# Fitting a nanobody to valyl-tRNA synthetase

This site on valyl-tRNA synthetase from Pseudomonadota mixes hydrophobic side chains with acidic and basic ones across a helix and neighbouring strands. A binder has to cover the greasy surface while leaving each nearby charge either a polar partner or access to water.

Target sequence: MDISPMVPKDRKLIEGYGAEGFRIAGTLYAGSVLLMRDRVLEWDVTAMDELTIDRLEPLFGDASDLEILLLGCGLQGVLPPKELRLAVRERGPVLDSMDSGAACRTYNVLLAEERRVAAALILPRPETR

Starting nanobody: QWQLVESGGGLVQAGGSLRLSCTASGFTFSKYLMGWYRQTAGNEREWVAFIFPSGLPIYADSVKGRFTISRDNAKNTVYLQMNSLKPEDTAVYYCATDLSPNVSGTLYWGQGTPVTVSS

Predicted structure:
Amino acid sequence: MDISPMVPKDRKLIEGYGAEGFRIAGTLYAGSVLLMRDRVLEWDVTAMDELTIDRLEPLFGDASDLEILLLGCGLQGVLPPKELRLAVRERGPVLDSMDSGAACRTYNVLLAEERRVAAALILPRPETR
Amino acid sequence: QWQLVESGGGLVQAGGSLRLSCTASGFTFSKYLMGWYRQTAGNEREWVAFIFPSGLPIYADSVKGRFTISRDNAKNTVYLQMNSLKPEDTAVYYCATDLSPNVSGTLYWGQGTPVTVSS
Repeated sequence: MDISPMVPKDRKLIEGYGAEGFRIAGTLYAGSVLLMRDRVLEWDVTAMDELTIDRLEPLFGDASDLEILLLGCGLQGVLPPKELRLAVRERGPVLDSMDSGAACRTYNVLLAEERRVAAALILPRPETR
Repeated sequence: QWQLVESGGGLVQAGGSLRLSCTASGFTFSKYLMGWYRQTAGNEREWVAFIFPSGLPIYADSVKGRFTISRDNAKNTVYLQMNSLKPEDTAVYYCATDLSPNVSGTLYWGQGTPVTVSS
């Protein structure tokens, strides 16, 4: 039996994802995104090797009391460098990384239970041909 | 077909302990956040704990310090160790995750395992 979680209407739920982008609260974002409970920011990080702490700073600038930062690494999960994990922890939240699909699933479940979560989602795009 | 099967519930005196298990099949277990919820008659299901694919746990305030969630990805199993049980912990316990084909936030549940804590 399927039972949908109760999510407040002003929360930005992820509705889909793929190589074409992330569908969030009725809008398709054709690239990577930074996702907070009340807003979505376009993000120019396309791969994990581009990621540094400064690329995550928008998630910390609102005096938010984040508990968890989800990092969607693209098609496959990647363990971030130790220095990045520690730098995020110093700003408050614990960083947890996974493939971007898993991050989308995890984000929605945590949001439904009113956890203080944000997500940095790299587009799950196949490598070039 | 996916399946979630809870077990380990029973009758225990206040102050006692129980360990619940949930065995999963039909999906790539290691990629999913898993949760435990509980429900008393006539009430909505209440969140108890989540465990991330990485093994990171988070807890509802009402169980923090008493319950421990863990996972064994090799066995496709999530556990809930419940210590210092109180009569208000009496409920049917369910494991759950979002198994929807579209990322919808819709939770799918096992059959539940009942726990009764007597005073």

Numbering runs sequentially along each chain and follows no antibody scheme. All structures, and all verdicts on whether binding rises, falls or holds, are computed rather than measured.

## 1. Variant L107W

L107W, in CDR3, is predicted to diminish binding sharply relative to the starting design. The leucine rests against V109 on the target helix, whereas the tryptophan variant cannot be placed reliably on the target. The indole may be too bulky for this spot, though there are no new contacts to check that against.

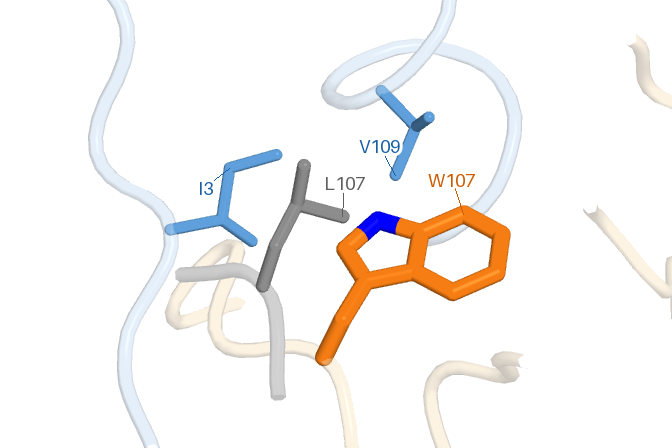
L107W near target I3 and V109, with the old side chain in gray, the new one in orange and target residues in blue. Each close-up shows one of several predicted models, with close polar atoms joined by dashes; the discussion ignores those that don't recur across predictions.

## 2. Variant L33Q, I58P

Pairing L33Q in CDR1 with I58P in CDR2 greatly diminishes predicted binding. Binder L33 originally covers target T106, V109 and L110, while I58 meets target I68 and R115. The variant has no dependable bound model. Glutamine brings an amide to a largely hydrophobic patch and proline restricts the backbone, so either replacement could be responsible.

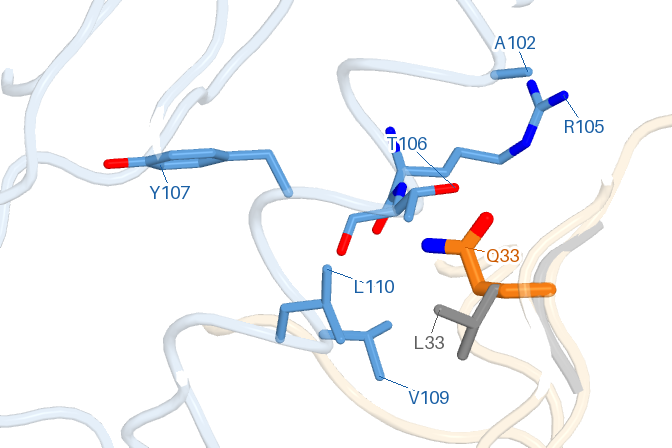
L33Q overlaid on the earlier pose, near target T106, V109 and L110.

## 3. Variant D98E

The CDR3 replacement D98E is predicted to leave binding about the same. Aspartate only grazes target R105 and V109, while the longer glutamate lies against both and makes a backbone hydrogen bond with R105. Losses elsewhere may cancel this gain: binder K31 gives up its salt bridge to target D99, and binder L33 and V103 part from target L110 and R105, respectively. The starting design remains the running best.

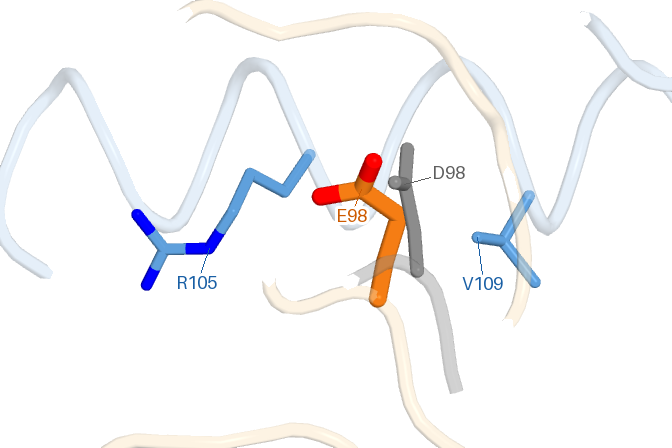
D98E beside target R105 and V109.

## 4. Variant L56R, S100D

Together, L56R in CDR2 and S100D in CDR3 are predicted to boost binding, and both enter the running best. Arginine keeps the leucine's contact with target V94 and adds a salt bridge to target D96. Binder position 100 has no lasting target contact in either form. A long side chain with a positive tip plausibly suits this strand, but the pair does not separate the two contributions.

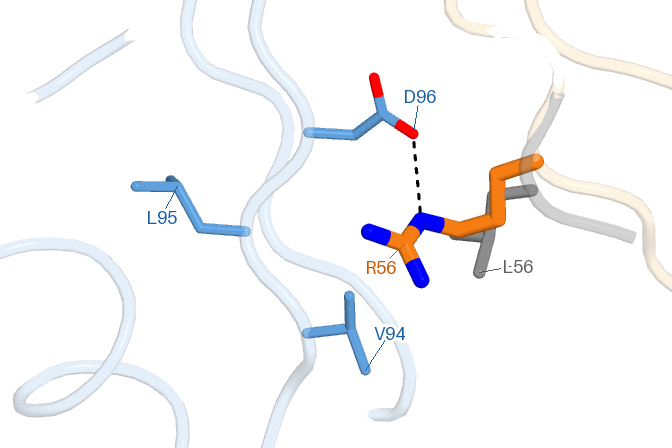
L56R alongside target V94, L95 and D96.

## 5. Variant Y32W

With Y32W in CDR1, predicted binding falls steeply. The tyrosine lies against target R105, a favorable type of pairing between an aromatic ring and a cation. Tryptophan can pair with arginine too, yet no trustworthy pose emerges, which suggests that its larger ring system fits poorly here.

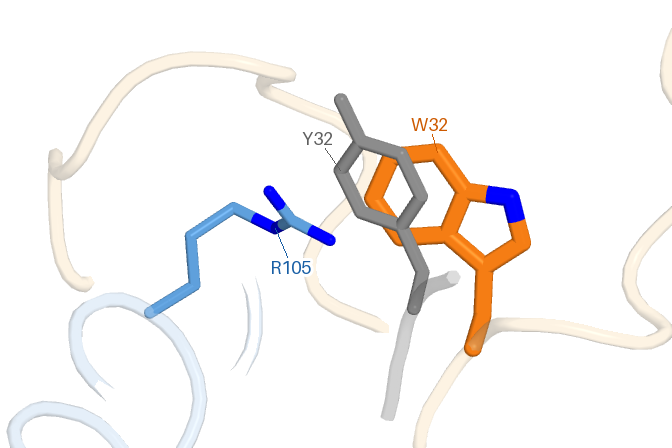
Y32W next to target R105.

## 6. Variant F52K, V103M

F52K in CDR2, combined with V103M in CDR3, is predicted to diminish binding severely. In the running best, F52 spans target I68, L70, D96, T106 and L110. Binder V103 nestles against target Y17, C104 and R105, with a backbone hydrogen bond to target N108. The variant settles into no convincing arrangement. Burying lysine's charge may be costly, or methionine may crowd the valine's niche.

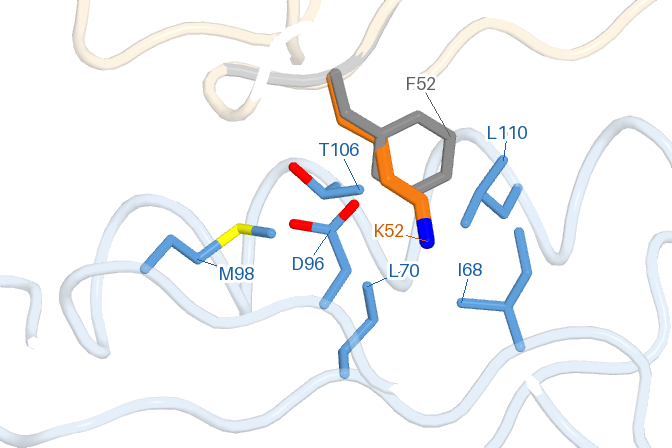
F52K overlaid on the earlier pose, among target I68, L70, D96, M98, T106 and L110.

## 7. Variant T106E

T106E, in the binder's CDR3, brings a large drop in predicted binding. The threonine has no stable target partner, and the glutamate merely brushes target R105. The nanobody shifts, however: target R105 loses its backbone hydrogen bond with binder K31 and its contact with binder Y32, and binder F52 leaves target I68. The new charge may disturb the arrangement around the arginine without pairing well with it.

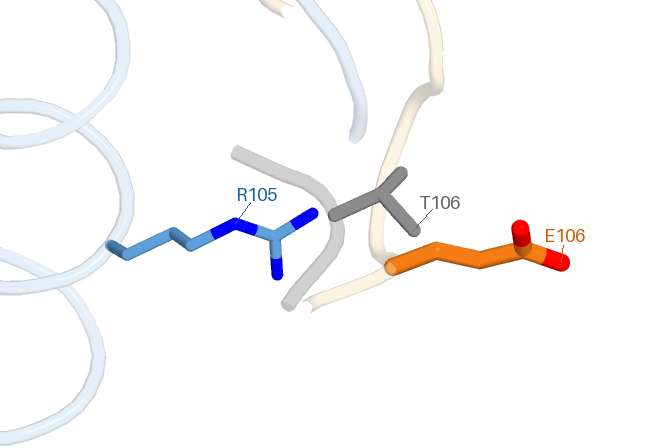
Binder T106E near target R105, with the old binder overlaid on the new pose.

## 8. Variant I58L

I58L in CDR2 is predicted to boost binding and joins the running best. The side chain trades contact with target I68 for contact with target R115. Moving the branch point outward preserves size and hydrophobicity, so a better shape match is the likely reason, although the exchange of partners alone does not explain the gain.

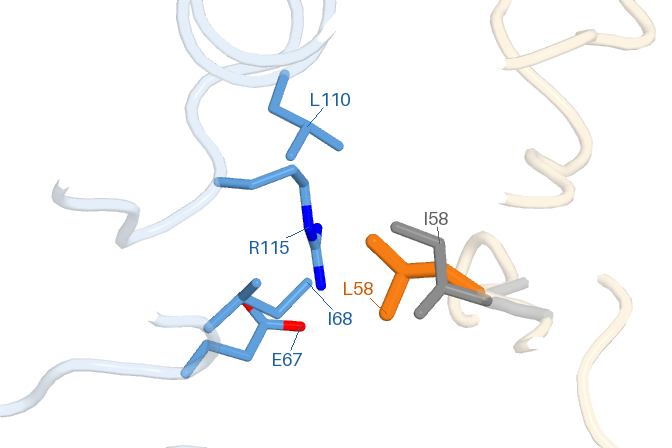
I58L among target E67, I68, L110 and R115.

## 9. Variant Y32S, R56A

Making Y32S in CDR1 and R56A in CDR2 is expected to diminish binding greatly. Serine fails to keep the tyrosine's contact with target R105. Alanine only skims target V94 and D96 and cannot form the salt bridge. Binder L33 also loses target T106 and L110, and binder F50 loses target E113. Shortening both side chains seems to loosen the wider interface, though the share due to each is unknown.

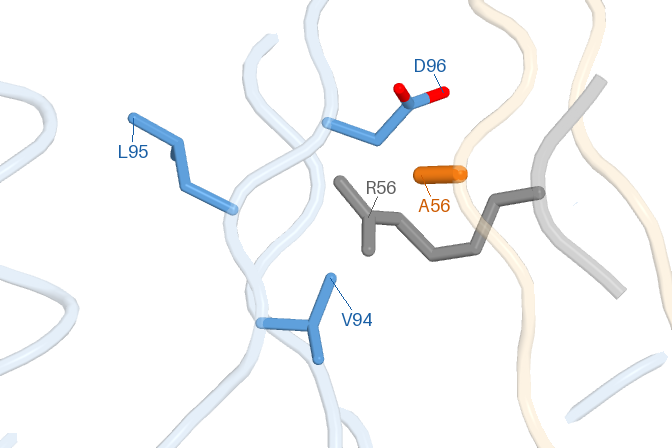
R56A opposite target V94, L95 and D96.

## 10. Variant F52L

The CDR2 replacement F52L boosts predicted binding and is carried forward. Leucine retains target T106 and L110 but gives up the ring's contacts with target I68, L70 and D96, and binder L58 parts from target R115. These losses do not account for an improvement. Perhaps a smaller hydrophobic group sits more comfortably against the helix.

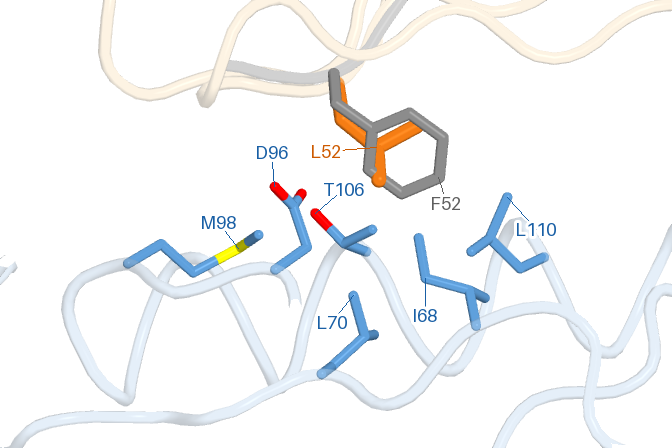
F52L surrounded by target I68, L70, D96, M98, T106 and L110.

## 11. Variant L33T, S54L

L33T in CDR1 plus S54L in CDR2 is predicted to preserve binding, and neither is kept. Threonine loses target V109 but stays against target T106 and hydrogen-bonds to it. Leucine forfeits the serine's hydrogen bond to target D96 and hardly reaches target S97, while binder L52 gains contact with that aspartate. The gains and losses may balance, or each may simply be small.

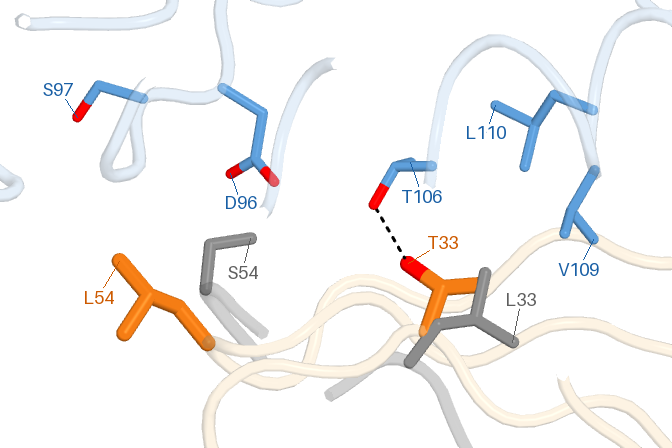
L33T and S54L with target D96, S97, T106, V109 and L110.

## 12. Variant S54Y

On its own, S54Y in CDR2 is predicted to diminish binding. Tyrosine leans on target M98 and binder L52 picks up target D96, but the serine's hydrogen bond to D96 disappears. The previous variant loses the same bond at no net cost, so either the ring's bulk adds a penalty here or L33T compensates there.

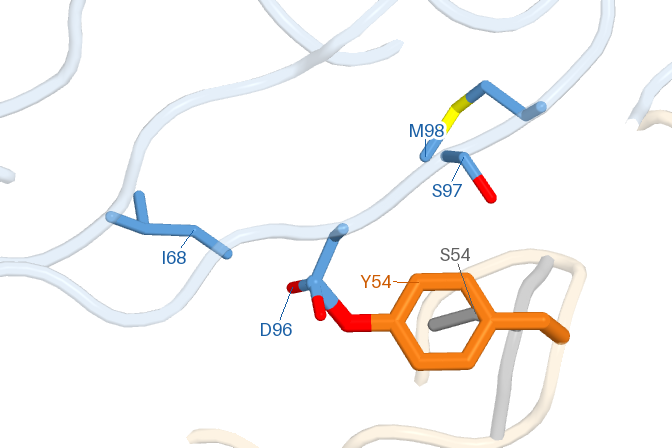
S54Y near target I68, D96, S97 and M98.

## 13. Variant D98N

D98N in CDR3 makes little difference to predicted binding, so the running best stands. Aspartate's glancing contacts with target R105, T106 and V109 give way to a hydrogen bond to the R105 backbone and firmer contact with V109. As with glutamate, closer engagement from this position brings no evident benefit.

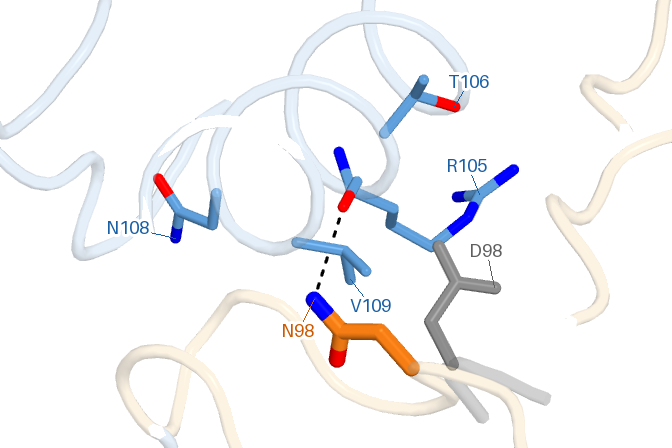
D98N beside target R105, T106, N108 and V109.

## 14. Variant R56K

R56K in CDR2 diminishes predicted binding. Arginine lies along target V94 and D96 and forms a salt bridge with the latter, whereas lysine makes only faint contact with target I68, V94 and D96. Positive charge alone appears insufficient. Arginine's reach and its flat, hydrogen-bonding guanidinium group probably matter.

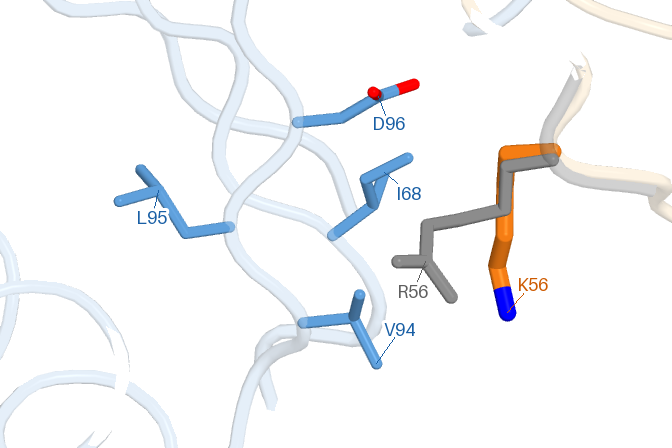
R56K facing target I68, V94, L95 and D96.

## 15. Variant P53Y

With P53Y in CDR2, binding is predicted to diminish. Both side chains rest on target M98, but the neighbouring binder L52 now loses target T106. Proline may hold the loop in a useful shape, or the tyrosine may nudge it away from the helix.

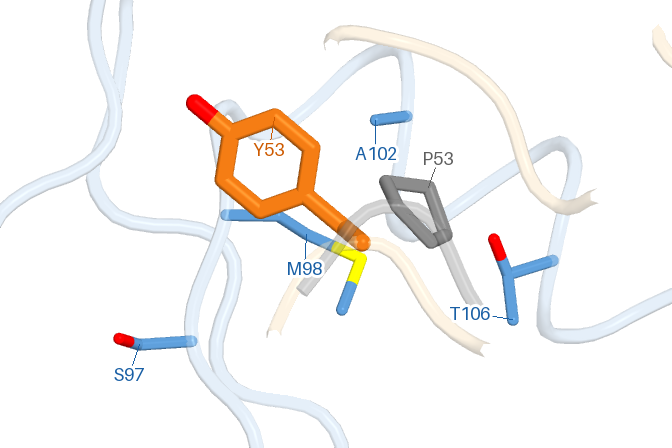
P53Y near target S97, M98, A102 and T106.

## The resulting design

The overall best is variant 10, which carries F52L, L56R, I58L and S100D. It is predicted to bind far better than the starting nanobody, and its interface is modelled with confidence.

Final sequence: QWQLVESGGGLVQAGGSLRLSCTASGFTFSKYLMGWYRQTAGNEREWVAFILPSGRPLYADSVKGRFTISRDNAKNTVYLQMNSLKPEDTAVYYCATDLDPNVSGTLYWGQGTPVTVSS

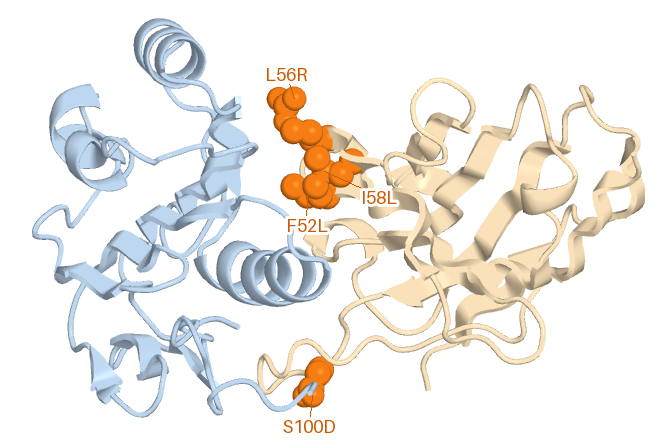
The final complex, with the target in pale blue, the binder in pale orange and side chains that differ from the start as orange spheres.

## What this target wants from a binder

The predictions favor hydrophobic cover over target T106, V109 and L110, supplied by binder L33, F50, L52, L58 and L107. Leucine is preferred to phenylalanine at binder position 52 and to isoleucine at 58. Target D96 is best served by arginine at binder position 56, with S54 adding a hydrogen bond and binder P53 resting on nearby target M98.

Around target R105, the favored arrangement keeps the binder's Y32 ring, the K31 backbone hydrogen bond and the compact V103. Framework Y37 and W47 meet target E113, with W47 also against target R115, although neither binder residue is varied here. Framework K64 sits close to the like charge of target R115, a possible liability that is also untested.

The predictions argue against tryptophan at binder positions 32 and 107, tyrosine at 53 and 54, lysine at 56 and glutamate at 106. Glutamine at 33, proline at 58, lysine at 52, methionine at 103 and short side chains at 32 and 56 are suspect, but appear only in paired replacements. Overall, a well-fitting side chain seems to count for more at this site than added bulk or extra contacts.